A nanobody against a DUF433 domain, one candidate at a time

The surface this nanobody covers is part helix and part loop. The helices present aromatic rings and small nonpolar side chains among charged ones, while the loops add a histidine, an arginine, an aspartate and a phenylalanine followed by a proline. It belongs to a DUF433 domain-containing protein from unclassified Bacteroidota.

Target sequence: MELRRIVSQNPNVHSGDLVFAGTRVPVRHLVAYLKGGDSLDVFLEHFPTVERRQAEAFLEETEHDMEKRLNQEGPRADSASAR

Starting nanobody: QVQLQQSGGGLVQAGGSLRLSCAASGRTSSIVFVGWFRQAPGKEREFVGGILWRPGLTTYADSVRGRFTISRDDAKATVYLQMNSLKPEDTAVYYCATPTTFNGDFRPSDFDIWGQGTQVTVSS

The two are predicted to dock like this:
Amino acid sequence: MELRRIVSQNPNVHSGDLVFAGTRVPVRHLVAYLKGGDSLDVFLEHFPTVERRQAEAFLEETEHDMEKRLNQEGPRADSASAR
Amino acid sequence: QVQLQQSGGGLVQAGGSLRLSCAASGRTSSIVFVGWFRQAPGKEREFVGGILWRPGLTTYADSVRGRFTISRDDAKATVYLQMNSLKPEDTAVYYCATPTTFNGDFRPSDFDIWGQGTQVTVSS
Repeated sequence: MELRRIVSQNPNVHSGDLVFAGTRVPVRHLVAYLKGGDSLDVFLEHFPTVERRQAEAFLEETEHDMEKRLNQEGPRADSASAR
Repeated sequence: QVQLQQSGGGLVQAGGSLRLSCAASGRTSSIVFVGWFRQAPGKEREFVGGILWRPGLTTYADSVRGRFTISRDDAKATVYLQMNSLKPEDTAVYYCATPTTFNGDFRPSDFDIWGQGTQVTVSS
């Protein structure tokens, strides 16, 4: 799913907070629910303007982005550490 | 149906502290977010801060960040606004509010259940 279908920023929405695209719901609210032990289902019930596909795509993209950032830095920025 | 009953408030010297309470009754299990708003004379209602009930995540307006703290007591279905380092500019009627359906925004028009209001006056 394209990034701009998942999230957006606008200075006029929560002073530029990262929100789910097409909503005014900050993505940090999903993170807070999950950290607090609530399921994705509970979050979606409480924030009905957020689509399940958006929330799932956000979680998948977070993993992918962390992997990409780690690969760009390398295993200690100078050599493979597993050796 | 949720009802909100406020308590606290009053007159305090600049630099002082006050604690406001907002007690919810009725279908309190349906509460998703509780916001605090204030209205100074001749001004529009403005968001002060709020709390996502289940995770306890708090949000604050820039003008009060670091001075005001929001907390909740789940057993009492009550939200607190601890106001420290009060300034004359904080003088206003303070309201707690909760939306029936939370769209993630903090505009007063997005909230439909309101407490009765509590006057806070900060003298210099």

All structures and binding effects described here are computed, and none is measured. Residues are numbered sequentially along each chain, without an antibody scheme. Every swap is in the binder, in its second or third binding loop (CDR2 or CDR3). Each candidate is made from and compared with the baseline, the best design so far.

The first candidate carries Phe102→Thr in CDR3, where the phenylalanine rests against target Phe47. Predicted affinity increases, and this becomes the baseline. Threonine still reaches Phe47, which suggests that the contact does not require a ring.

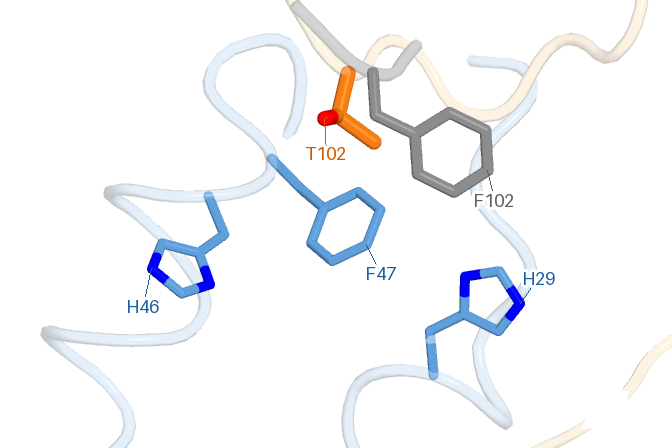
Phe102→Thr, with the old side chain gray, the new one orange, and target His29, His46 and Phe47 blue. These views use one predicted model apiece and draw its polar contacts as dashes; some don't hold up in repeat predictions, and the text doesn't count them.

Thr101→Leu and Gly104→Arg come together. The threonine grazes target Pro48, and the glycine backbone hydrogen-bonds to target His14. The pair is predicted to be damaging and is dropped. Leucine finds no stable partner, arginine keeps the backbone bond, and binder Arg54 gains contact with target Val42. A positive charge near target Arg24 may be unfavorable, but neither swap is tested alone.

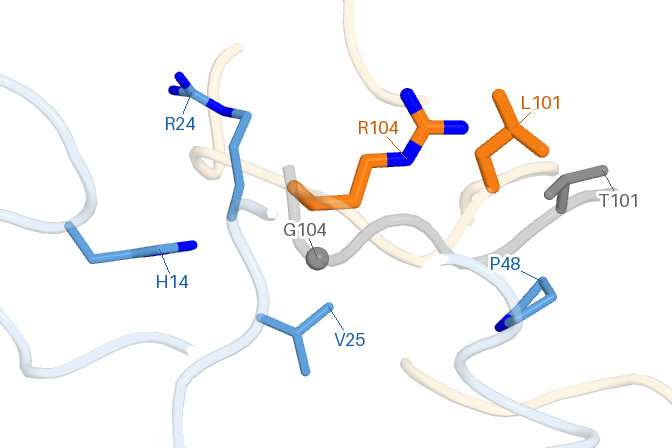
Thr101→Leu and Gly104→Arg with target His14, Arg24, Val25 and Pro48.

Thr102→Tyr puts a hydroxyl-bearing ring where threonine meets target Phe47. Predicted affinity decreases, so threonine stays. Tyrosine also touches Phe47, and binder Thr101 settles against target Pro48, leaving the decline unexplained by contacts.

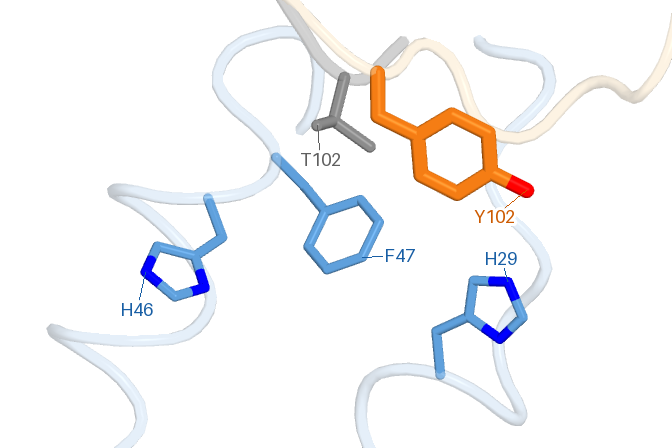
Thr102→Tyr beside target His29, His46 and Phe47.

Asp105→Ser replaces a CDR3 residue that lies against target Arg24 and forms a salt bridge with it. The swap is predicted to be advantageous and joins the baseline. Serine only brushes target His14 and Arg24, while binder Arg107 comes to lie against Arg24. The contacts offer no clear reason, though a salt bridge does not always repay the cost of stripping water from its charges.

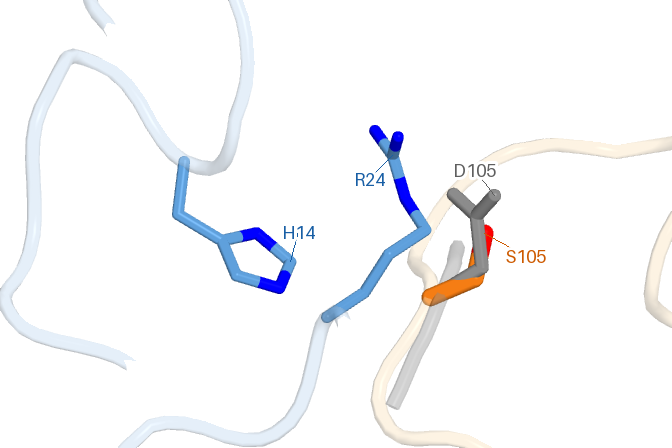
Asp105→Ser with target His14 and Arg24.

The next candidate combines Leu57→Trp in CDR2 with Asn103→Arg in CDR3. The leucine sits on target Arg28 and Ala32, and the asparagine lightly touches target Arg24, Val25 and Thr49. Predicted affinity decreases sharply, and both swaps are discarded. The binder can no longer be placed reliably. Crowding by either larger side chain is plausible, as is repulsion from Arg24.

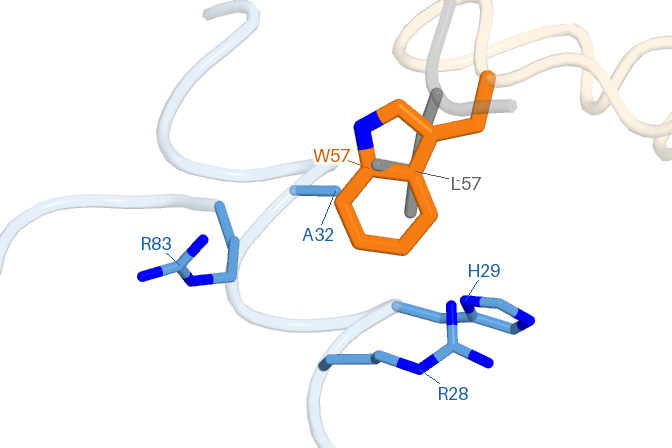
Leu57→Trp near target Arg28, His29 and Ala32.

Pro55→Tyr changes a CDR2 residue nestled against target Ala32 and Tyr33. It is predicted to be strongly damaging, and proline remains. Tyrosine keeps both partners, reaches target Gly36 and hydrogen-bonds to target Asp38. Binder Arg54 gains target Tyr33, while binder Arg107 leaves target Arg24. Proline's restricted backbone may shape the loop in a way that added contacts cannot replace.

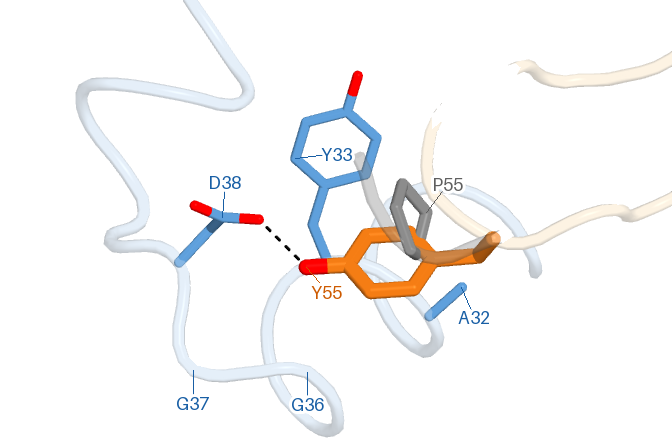
Pro55→Tyr with target Ala32, Tyr33, Gly36 and Asp38.

Pro99→Val is paired with Thr102→Phe in CDR3. The proline has no lasting target contact, and the threonine touches target Phe47. Predicted affinity increases, and both swaps are carried forward. Valine also stays off the target, while the restored phenylalanine meets Phe47 and forms a backbone-to-backbone hydrogen bond with target His46. Binder Thr101 gains target Pro48, binder Arg54 shifts from His46 to target Tyr33, and binder Arg107 moves away from the like charge of target Arg24. Since phenylalanine fares worse than threonine in the starting design, removing the proline may let the loop seat it differently, but neither swap can be credited alone.

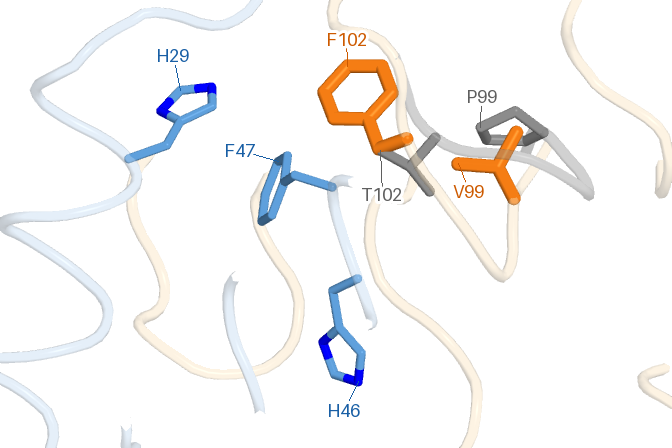
Pro99→Val and Thr102→Phe with target His29, His46 and Phe47.

Thr101→Pro alters the residue now resting on target Pro48. Predicted affinity decreases, and the baseline stands. The new proline keeps that contact, and binder Arg54 regains target His46, so the cost may lie in constraining the CDR3 backbone.

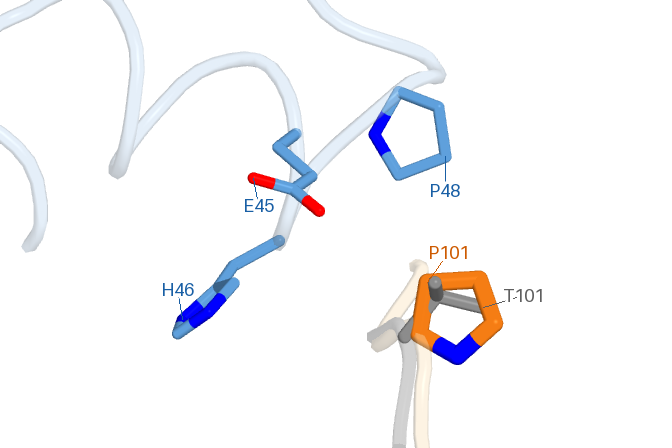
Thr101→Pro beside target Glu45, His46 and Pro48.

Thr101→Lys offers the same Pro48 contact a long, positively charged side chain. It is predicted to be tolerated, with essentially no change, and the baseline keeps threonine. Lysine touches Pro48 and hydrogen-bonds to the backbone of target Glu45. That bond may only offset the cost of immobilizing a flexible side chain.

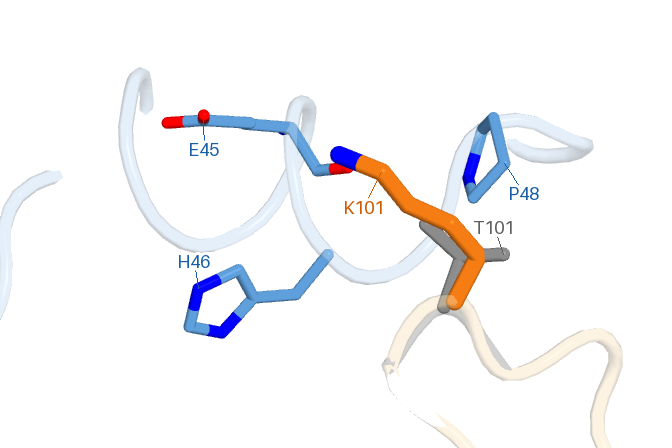
Thr101→Lys beside target Glu45, His46 and Pro48.

Leu52→Ser accompanies Phe102→Tyr. Both old residues touch target Phe47; the CDR2 leucine also meets target His29, and the phenylalanine backbone bonds to target His46. A large decrease in predicted affinity rules the pair out. Tyrosine preserves its predecessor's contacts, but serine loses Phe47 and hardly reaches His29. Binder Leu57 picks up His29, and binder Pro55 loses target Tyr33. Lost nonpolar packing at position 52 is a likely cause, though tyrosine may contribute.

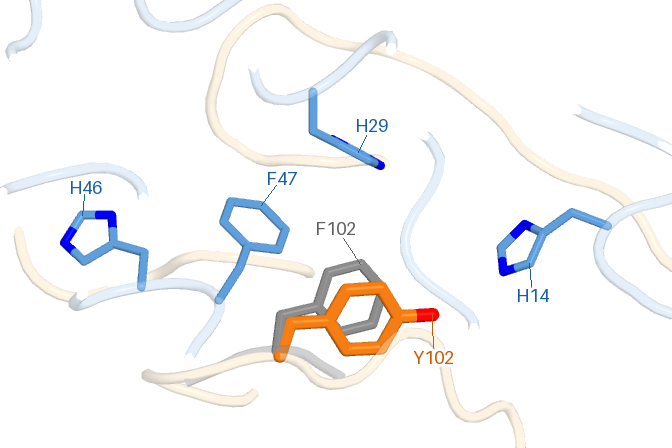
Phe102→Tyr with target His14, His29, His46 and Phe47.

Leu52→Phe enlarges the side chain lying against target His29 and Phe47. This is predicted to be severely damaging and is not kept. No dependable binding arrangement emerges, perhaps because a rigid ring cannot fit the space that leucine fills.

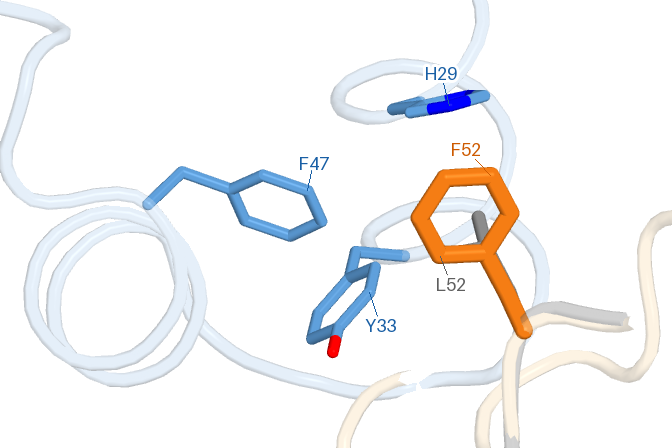
Leu52→Phe, overlaid on the baseline pose, with target His29, Tyr33 and Phe47.

Arg54→Met replaces the CDR2 residue that leans on target Tyr33 and forms a salt bridge with target Asp38. Predicted affinity decreases steeply, so arginine stays. Methionine touches Asp38 but loses Tyr33, and binder Leu57 loses target Ala32. A long, neutral side chain apparently cannot stand in for the charge pairing.

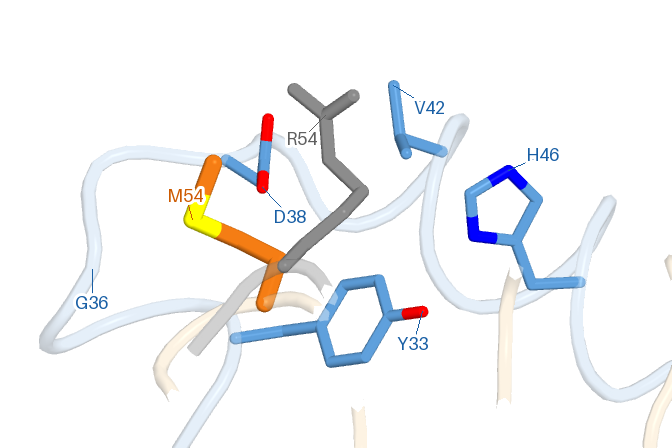
Arg54→Met with target Tyr33, Asp38, Val42 and His46.

Arg54→His changes that same partner of Tyr33 and Asp38, while Phe106→Ser removes a CDR3 ring from target His14. Together they are predicted to be damaging and are set aside. Histidine contacts target Tyr33 and His46 and hydrogen-bonds to Asp38, whereas serine has no persistent contact. The hydrogen bond may partly replace the salt bridge, but the two effects cannot be separated.

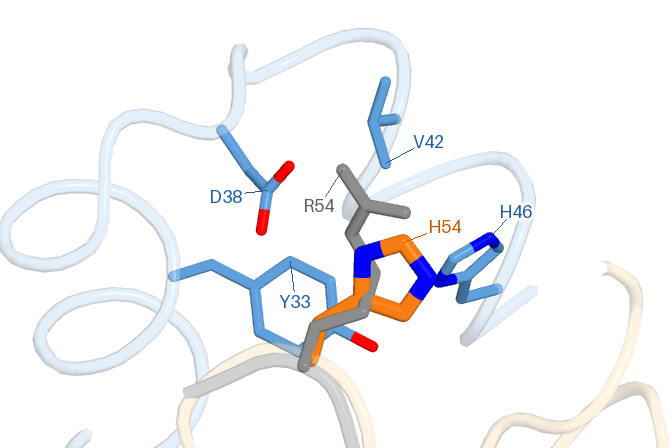
Arg54→His with target Tyr33, Asp38, Val42 and His46.

Gly104→Ala adds a methyl group where the backbone bonds to target His14. Predicted affinity is about unchanged, and glycine remains. Alanine keeps that bond, adds a backbone bond to target Arg24, and touches Arg24 and target Val25, while binder Leu57 loses target Ala32. There seems to be room for a methyl, without net benefit.

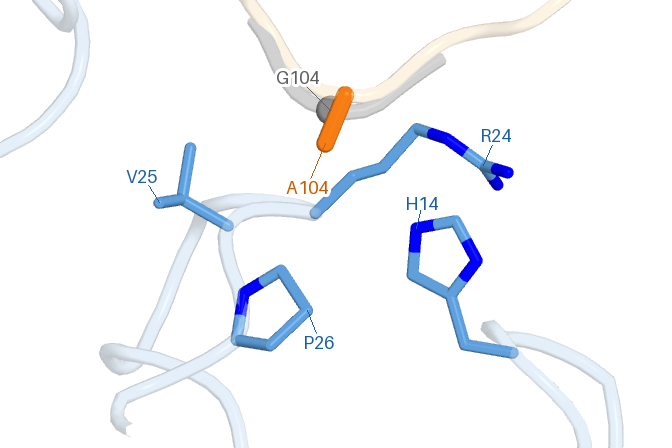
Gly104→Ala among target His14, Arg24, Val25 and Pro26.

Asn103→Tyr replaces the residue skimming target Arg24, Val25 and Thr49. The swap is predicted to be highly damaging and is dropped. Tyrosine lies against target Pro48 and Thr49, and binder Phe102 gains target His29. These contacts do not explain the loss, although accommodating the ring might strain the loop.

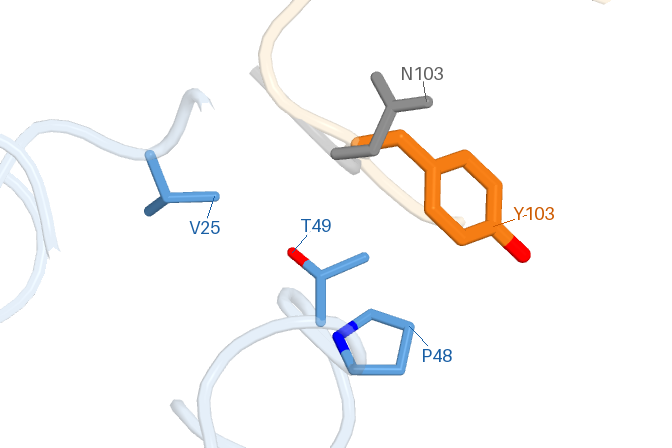
Asn103→Tyr near target Val25, Pro48 and Thr49.

Leu52→Ser and Arg54→Ser shorten the leucine on target His29 and Phe47 and the arginine on target Tyr33 and Asp38. Predicted affinity decreases greatly, leaving the baseline in place. The binder's position becomes uncertain, plausibly because serines supply neither nonpolar bulk nor positive charge.

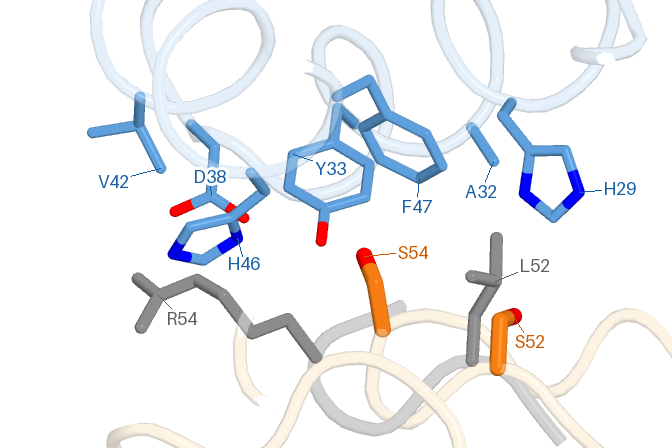
Leu52→Ser and Arg54→Ser with target His29, Tyr33, Asp38 and Phe47.

Gly104→Glu and Phe106→Gly both concern target His14, which takes a backbone bond from the glycine and touches the phenylalanine. The combination is predicted to be very damaging and is discarded. No trustworthy pose results. Crowding at position 104 and loss of the ring at 106 could both contribute.

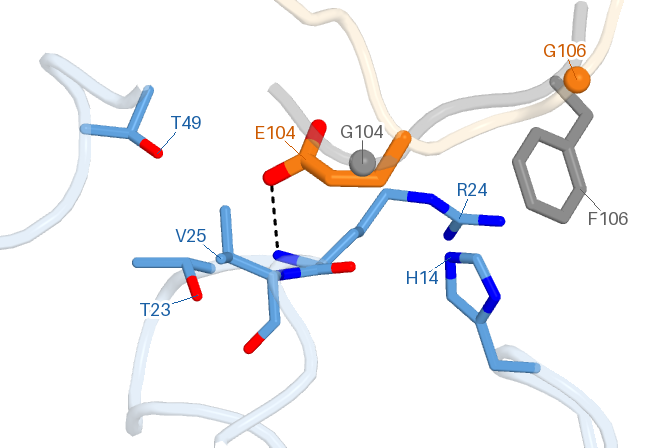
Gly104→Glu and Phe106→Gly with target His14, Arg24 and Val25.

Gly104→Tyr puts a large ring on the residue whose backbone bonds to target His14. Predicted affinity decreases sharply, and glycine stays. The binder cannot be positioned with confidence, suggesting that a space that admits alanine is too tight for tyrosine.

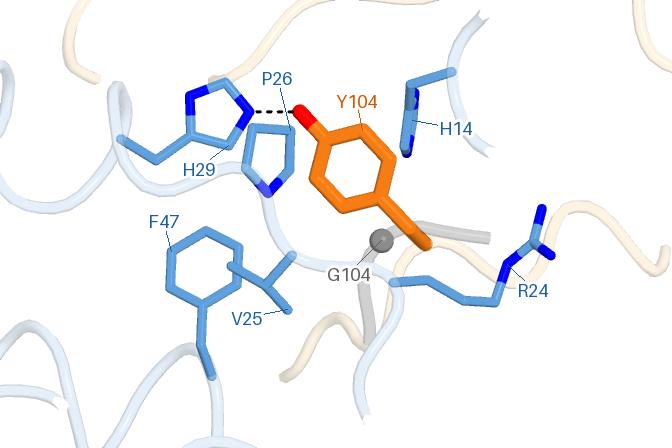
Gly104→Tyr among target His14, Arg24, Val25, His29 and Phe47.

The best design overall is the baseline established by Pro99→Val with Thr102→Phe. Because position 102 returns to phenylalanine, it differs from the start only by Pro99→Val and Asp105→Ser. Its predicted affinity is far higher than the starting nanobody's, and its interface is modelled with moderate confidence.

Final nanobody: QVQLQQSGGGLVQAGGSLRLSCAASGRTSSIVFVGWFRQAPGKEREFVGGILWRPGLTTYADSVRGRFTISRDDAKATVYLQMNSLKPEDTAVYYCATVTTFNGSFRPSDFDIWGQGTQVTVSS

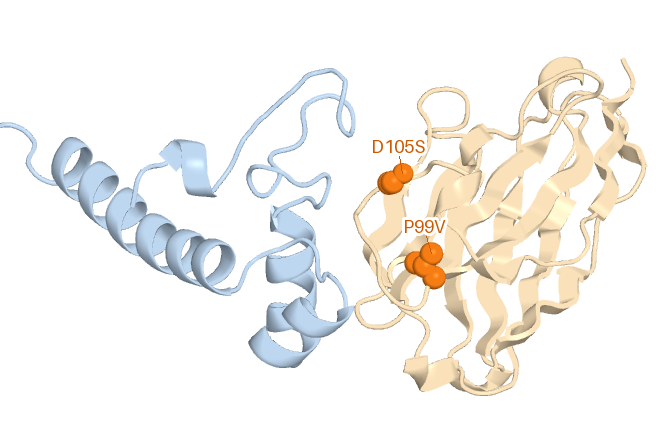
The final complex, with the target pale blue, the binder pale orange, and the side chains from Pro99→Val and Asp105→Ser as orange spheres.

The predictions favor a binder that surrounds target Phe47 with Val32 of CDR1, Leu52 and Phe102, with a medium-sized aliphatic side chain at 52. In CDR2 they also favor a positive Arg54 facing target Asp38 and Pro55 against target Ala32 and Tyr33, with Leu57 alongside. CDR3 supplies backbone hydrogen bonds from position 102 to target His46 and from a glycine or alanine at 104 to target His14, which binder Phe106 also touches. Threonine or lysine at 101 suits target Pro48, serine is preferred to aspartate at 105, and Val99 is favored together with Phe102.

The changes to avoid, by these predictions, are large side chains at 103 and 104, phenylalanine at 52, tyrosine at 55 or 102, proline at 101 and loss of the charge at 54. Shrinking 52 or 106 and enlarging 57 also look risky, though these are seen only alongside other swaps.